Side-chain substitutions in a minibinder against a Burkholderia Arm DNA-binding domain

The binder covers a mostly helical surface of an Arm DNA-binding domain-containing protein from Burkholderia, where exposed leucines lie among charged side chains. All structures and binding effects described here are computed from modelled interfaces, and none is measured.

Target sequence: MKFDANKIRRMVQGTDEPIDGFAGLRISAGAKRRAWVYRYKSPLDGKMKQIKLGEWPVMPFSAAVTAWEEQREIRSSGLDVALNRKLERERLLEQQREAAKPPYTVKMACRE

Starting binder, 64 residues in three helices: SEERRRIRREIRATWAEIRAIYRELGVDPDDALDYLEKGPDWSIATLERLVSLYRRLRELFAAQ

In silico complex, binder last:
Amino acid sequence: MKFDANKIRRMVQGTDEPIDGFAGLRISAGAKRRAWVYRYKSPLDGKMKQIKLGEWPVMPFSAAVTAWEEQREIRSSGLDVALNRKLERERLLEQQREAAKPPYTVKMACRE
Amino acid sequence: SEERRRIRREIRATWAEIRAIYRELGVDPDDALDYLEKGPDWSIATLERLVSLYRRLRELFAAQ
Repeated sequence: MKFDANKIRRMVQGTDEPIDGFAGLRISAGAKRRAWVYRYKSPLDGKMKQIKLGEWPVMPFSAAVTAWEEQREIRSSGLDVALNRKLERERLLEQQREAAKPPYTVKMACRE
Repeated sequence: SEERRRIRREIRATWAEIRAIYRELGVDPDDALDYLEKGPDWSIATLERLVSLYRRLRELFAAQ
């Protein structure tokens, strides 16, 4: 949904809605409370995680977007860890392939 | 400040480079973590560039 205060007030208890344009940012409805949450998939274990950023309207939409940007930075750090692990694995596999090539066997095959 | 404006321009430029890499890979930049597990082939060169760009982002955010 796009941000709309009337729609948020009318949300059914036990539901949540994504905010258009802000991937992973959601508004979650309790009986009378509305909470800003950030939902993401952890790069470390592959499980869906969710954190509370604050409560609407005490935390207005602009503050929720700022908090969401900070959580994307933290997720970028987690992505950086996952990227580095994958890079190290690919480098190791490449080294193993090079170490498994006997120099004279490769030369003999290429010459033949 | 002018320094702060420069840092923000560099952050936007760095995100633009990251988004261009994800576009070439067919990966949604907002879901890049999911695609690392299930997504396209990741060359060593591509991984090195992404690691470098994310490191640059972290440095720029710290200077803000």

Each candidate is built on and compared with the working design, the best so far, and its substitutions are discarded unless stated otherwise. Substituted residues belong to the binder, and their contact partners to the target.

The first candidate combines Leu47Val and Tyr54Lys in helix 3. Leu47 rests against target Lys86, Leu87 and Glu90, and Tyr54 against Ser76, Leu79 and Leu83. The variant's predicted affinity decreases. No reliable binding mode emerges, and the loss cannot be assigned to either substitution.

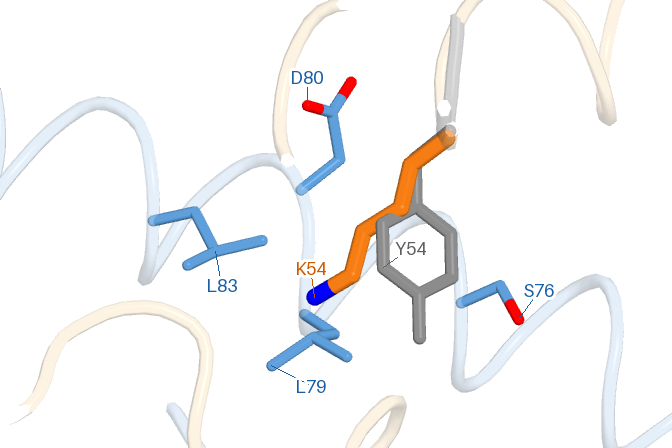
Tyr54Lys overlaid on the earlier pose, with the old side chain gray, the new one orange, and target Ser76, Leu79, Asp80 and Leu83 blue. Only one of the repeated predictions is pictured each time, with dashes for its possible hydrogen bonds; only those that persist from model to model count as bonds in the text.

Glu37Lys and Lys38Trp alter helix 2 residues that lack persistent target contacts. One would expect this variant to bind more weakly than the working design. Its placement is uncertain, and the contacts offer no explanation.

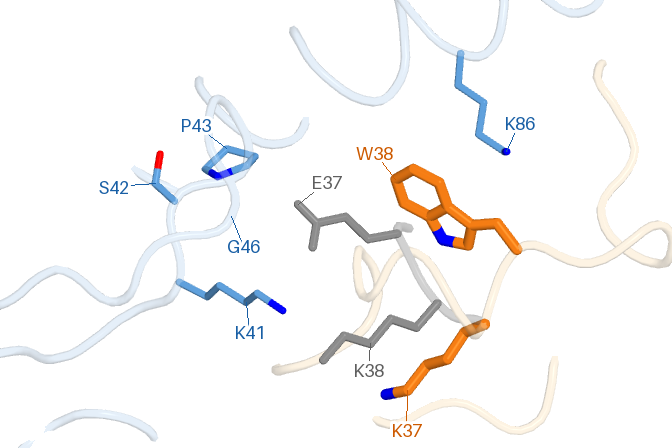
Glu37Lys and Lys38Trp overlaid on the earlier pose, with target Lys41, Pro43 and Lys86.

Leu36Ile changes a helix 2 residue touching Ala82 and Leu83, and Trp42Tyr a loop residue touching Lys86. The pair leaves the modelled association essentially unaltered and is not kept. Both retain their partners, suggesting tolerance of similar side chains, and Ile36 adds packing and a backbone hydrogen bond with Lys86.

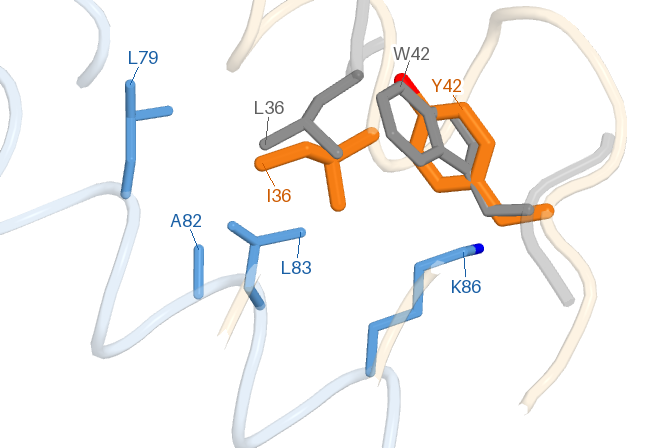
Leu36Ile and Trp42Tyr with target Ala82, Leu83 and Lys86.

Trp15Leu replaces a helix 1 residue that grazes Ser76, while Tyr54Lys again removes the ring lying against Ser76, Leu79 and Leu83. Under these substitutions, computed affinity goes up, and the candidate becomes the working design. The binder shifts, Leu15 meets Glu69, and binder Arg19 forms a salt bridge to that glutamate. Lys54 still touches both leucines, hydrogen-bonds to Ser76 and forms salt bridges with Glu73 and Asp80. Lysine plausibly suits this acidic patch, although the first candidate suggests that any benefit depends on the accompanying residues.

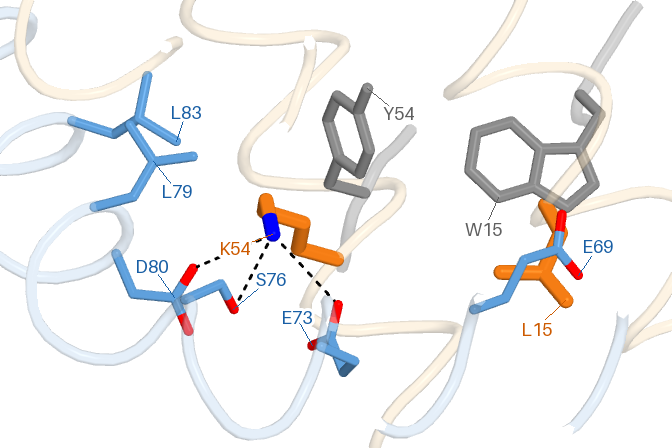
Trp15Leu and Tyr54Lys with target Glu69, Glu73, Ser76 and Asp80.

Leu33Gly removes a helix 2 side chain covering Gly78 and Leu79, and Arg58Ser shortens a helix 3 residue bonded to Ser76 and Asp80. This binder is predicted to stick far worse than the working design. It cannot be placed reliably, perhaps because packing and a salt bridge disappear together.

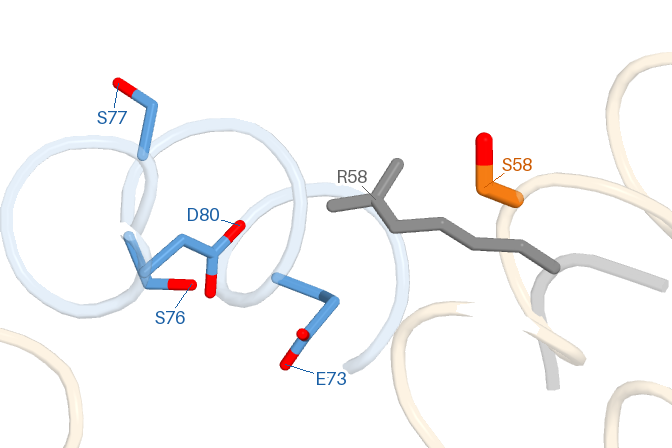
Arg58Ser with target Glu73, Ser76 and Asp80.

Pro40Ala changes a loop residue with no lasting contact, and Leu47Val shortens the side chain against Lys86, Leu87 and Glu90. Predicted affinity goes up, and both substitutions are carried forward. Ala40 brushes Lys86, while Val47 sits against Leu83, Lys86 and Leu87. Valine, also present in the first candidate, may fit better in the shifted pose, or the loop may benefit from losing its rigid proline.

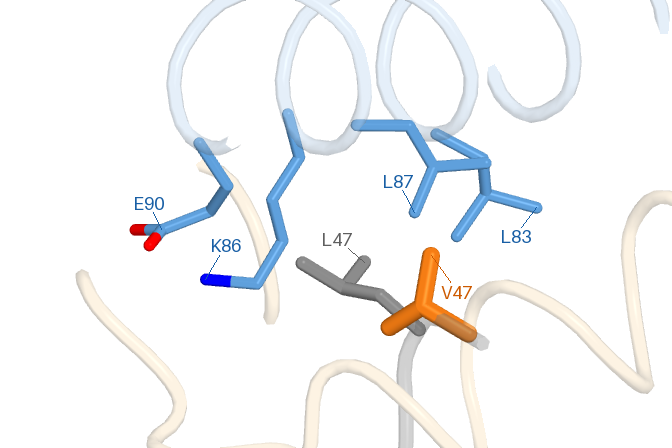
Leu47Val with target Leu83, Lys86, Leu87 and Glu90.

Leu33Met and Ile44Met replace the contact with Gly78 and Leu79 and a helix 3 contact with Lys86 and Glu90, respectively. The variant's computed affinity decreases sharply. No dependable pose results; flexible methionines may hold these surfaces less well than branched side chains.

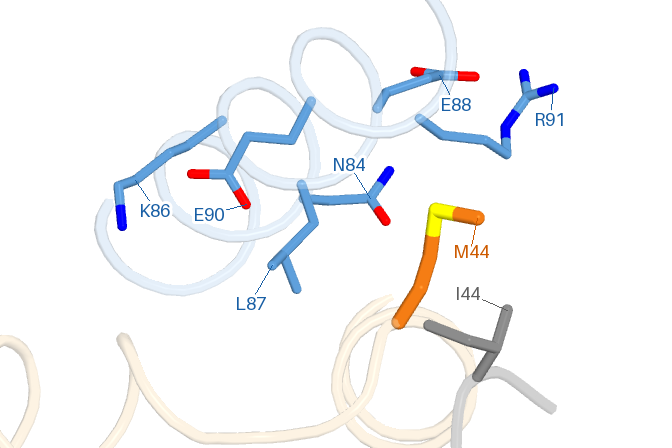
Ile44Met with target Lys86, Leu87 and Glu90.

Leu33Met, again at Gly78 and Leu79, is next paired with Val47Leu, where valine touches Leu83, Lys86 and Leu87. One would expect this variant to bind more weakly. Met33 additionally reaches Ala82, but Leu47 loses Leu83, which may be the more valuable contact.

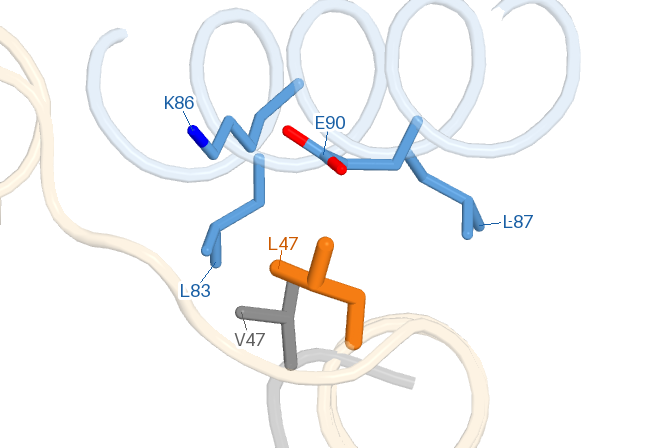
Val47Leu with target Leu83, Lys86 and Leu87.

Ile44Leu and Phe61Tyr lie at opposite ends of helix 3, where Ile44 meets Lys86 and Glu90, and Phe61 meets Glu70 and Ile74. Relative to the working design, they greatly weaken the predicted association. The model finds no convincing arrangement, leaving the cost of these conservative changes unexplained.

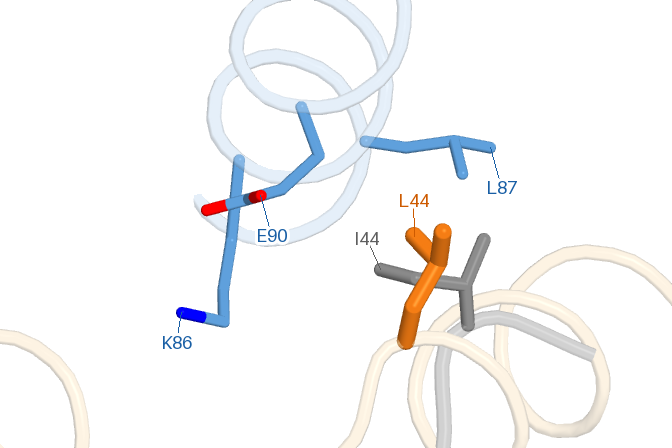
Ile44Leu with target Lys86, Leu87 and Glu90.

Leu33Tyr puts a ring at the contact with Gly78 and Leu79, while Val47Leu again replaces the valine against Leu83, Lys86 and Leu87. Under this pair, computed affinity goes down steeply. Tyr33 adds Ala82 and Leu47 loses Leu83. The corresponding methionine candidate suffers less, so tyrosine appears the poorer fit at position 33, possibly through its bulk.

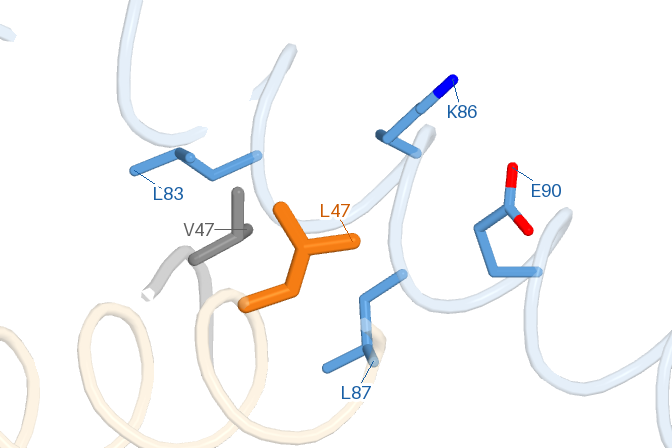
Val47Leu with target Leu83, Lys86, Leu87 and Glu90.

Leu33Val trims the residue on Gly78 and Leu79, and Arg58Ala replaces an arginine now bonded to Asp80 and the Glu73 backbone. The resulting binder is expected to stick far worse. Val33 keeps both partners, whereas Ala58 has none, which points to the lost arginine without isolating it.

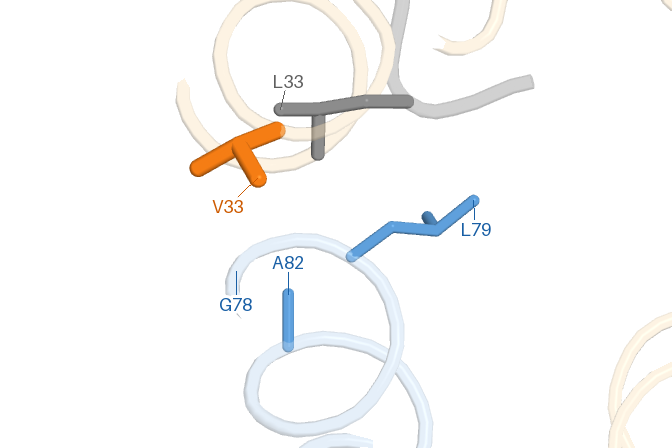
Leu33Val with target Gly78, Leu79 and Ala82.

Ala32Arg enlarges a helix 2 residue touching Leu79, and Arg58Asp reverses the charge facing Asp80 and the Glu73 backbone. Predicted affinity goes down markedly. The binder adopts a different pose, with Arg32 hydrogen-bonded to Ser77 and Asp58 paired with Lys49 and Arg75. Repulsion from target Asp80 or crowding at Leu79 could disfavor the previous arrangement.

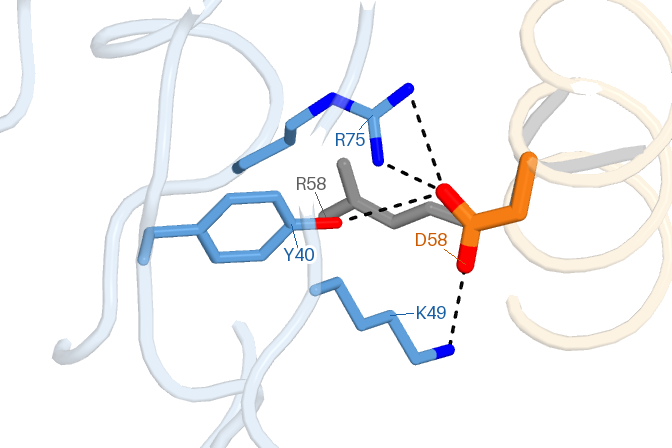
Arg58Asp with target Tyr40, Lys49 and Arg75, the old binder overlaid on the new pose.

Arg9Ala changes a helix 1 residue without a stable partner, and Lys54Tyr removes the lysine engaging Glu73, Ser76, Asp80 and Leu83. The variant's modelled affinity decreases greatly. Its position is unresolved, and the likelier cause is that tyrosine cannot replace the lysine's salt bridges.

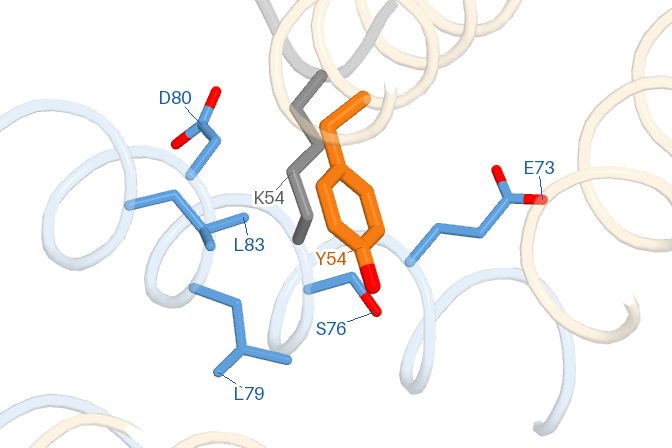
Lys54Tyr with target Glu73, Ser76, Asp80 and Leu83.

Leu36Phe enlarges the residue on Ala82 and Leu83, and Val51Leu the helix 3 residue on Leu83 and Leu87. One would expect weaker binding than with the working design. Phe36 adds Leu79 and Lys86, and Leu51 adds Asp80 and Asn84, but binder Ala32 loses Leu79 and binder Lys54 loses Leu83. The extra volume may displace neighboring contacts.

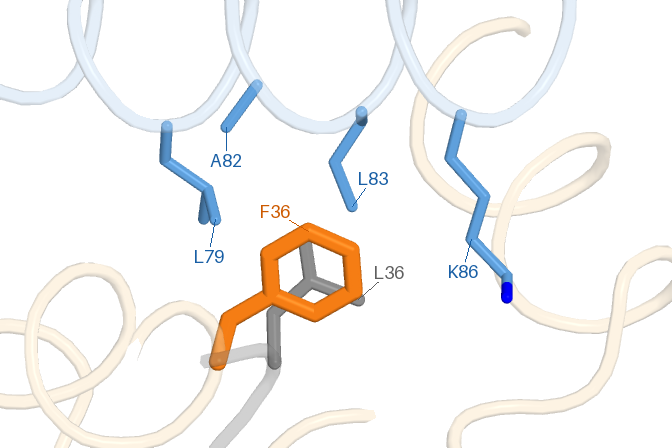
Leu36Phe with target Leu79, Ala82, Leu83 and Lys86.

Leu15Asn and Tyr22Ile alter helix 1 residues touching Glu69 and Leu79, respectively. Together they substantially weaken the computed association. No trustworthy pose is obtained; asparagine's polarity and low helix propensity, or the missing aromatic ring, may be responsible.

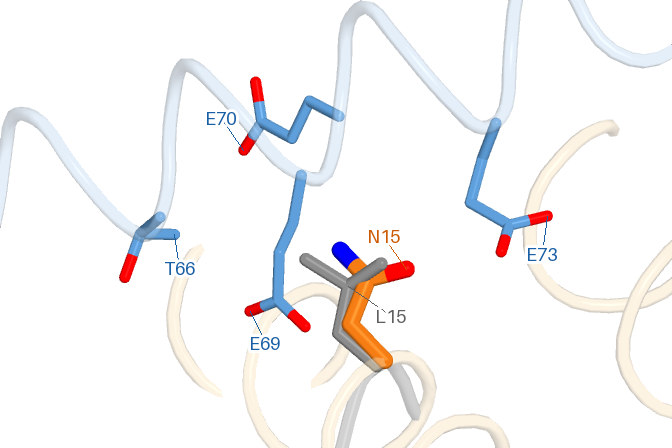
Leu15Asn overlaid on the earlier pose, with target Thr66, Glu69, Glu70 and Glu73.

Tyr22Phe removes the hydroxyl from the ring beside Leu79, and Asp30Lys replaces a helix 2 residue salt-bridged to Arg72. Under these substitutions, predicted affinity falls sharply. Phe22 only skims Leu79 and Lys30 has no lasting partner, consistent with a penalty for facing arginine with a like charge.

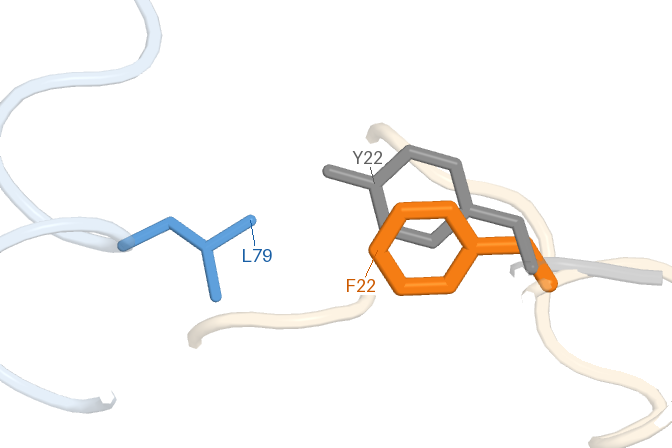
Tyr22Phe with target Leu79, the old binder overlaid on the new pose.

Leu33Tyr and Phe61Asn change the residues covering Gly78 and Leu79, and Glu70 and Ile74, respectively. This binder is predicted to stick far worse. It has no well-defined placement, and tyrosine may again fit poorly at position 33, although asparagine could contribute.

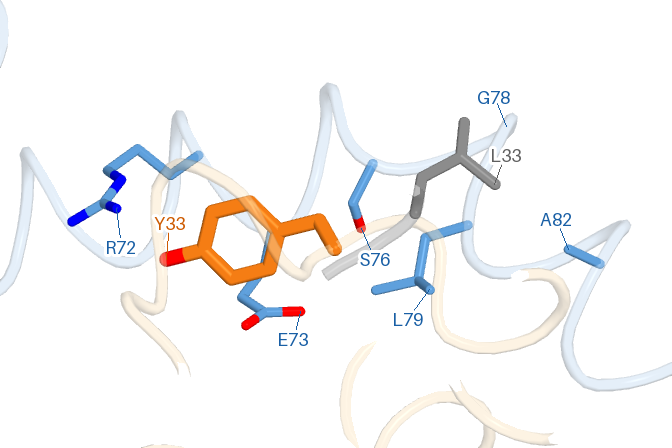
Leu33Tyr overlaid on the earlier pose, with target Gly78, Leu79 and Ala82.

Leu15Arg and Arg19Trp replace helix 1 residues that both touch Glu69, with Arg19 supplying a salt bridge. Predicted affinity goes down steeply. Arg15 takes over the bridge, while Trp19 makes only glancing contact with Glu69 and Arg72. Relocating the charge apparently cannot make up for losing the leucine and arginine pair.

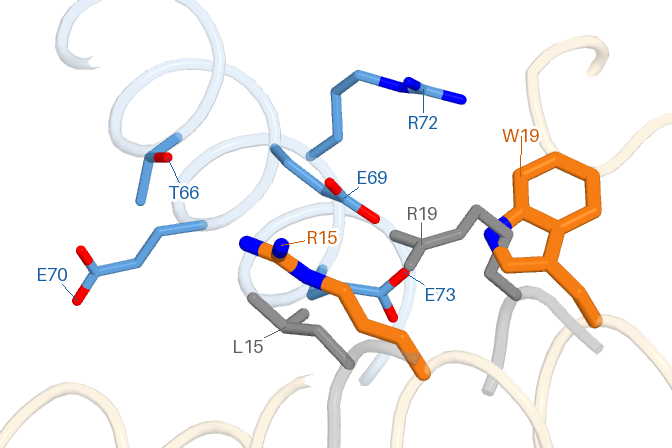
Leu15Arg and Arg19Trp with target Glu69, Glu70 and Arg72.

Tyr35Glu changes a helix 2 residue with no persistent contact, and Phe61Thr replaces the ring against Glu70 and Ile74. The variant's predicted affinity increases, and both substitutions are kept. Thr61 preserves both contacts and hydrogen-bonds to Glu70, so its methyl and hydroxyl groups plausibly suit this mixed surface. Glu35 has no steady partner, but an indirect contribution cannot be excluded.

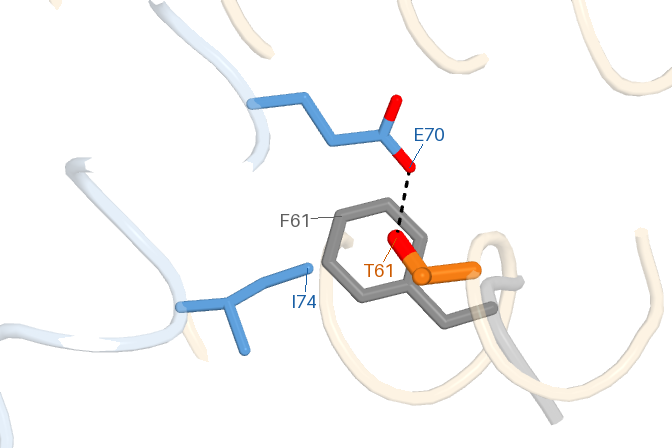
Phe61Thr with target Glu70 and Ile74.

This candidate is the best overall, with a confidently modelled interface and far better predicted binding than the start. It carries Trp15Leu, Tyr35Glu, Pro40Ala, Leu47Val, Tyr54Lys and Phe61Thr.

Final sequence: SEERRRIRREIRATLAEIRAIYRELGVDPDDALDELEKGADWSIATVERLVSLKRRLRELTAAQ

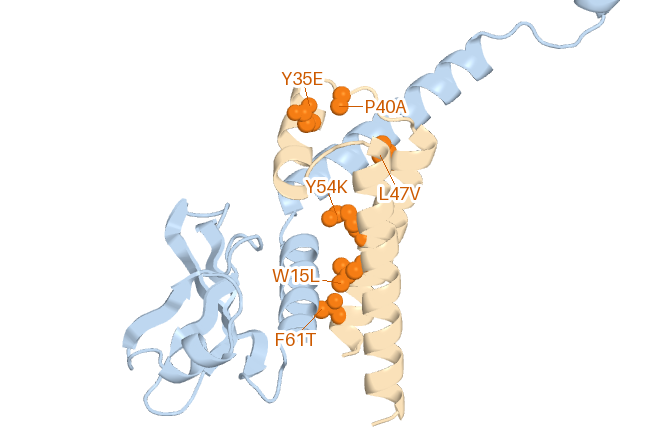
The final complex, with the target pale blue, the binder pale orange and side chains that differ from the start as orange spheres.

The predictions favor a binder that covers the target's Leu79, Ala82, Leu83 and Leu87 with moderately sized aliphatic side chains: leucine at binder positions 33 and 36 and valine at 47 and 51, flanked by Ile44. They also favor complementary charges, with binder Lys54 between Glu73 and Asp80, Arg58 at Asp80, Arg19 at Glu69 and Asp30 at Arg72. Along the acidic stretch, the preferred binder has Leu15, Tyr22 and a small hydrogen-bonding threonine at 61. Because substitutions come in pairs, these individual preferences remain inferences. The predictions argue against removing or reversing the paired charges, replacing binder Leu33, and adding bulk over the target's leucines, even when a larger side chain gains contacts.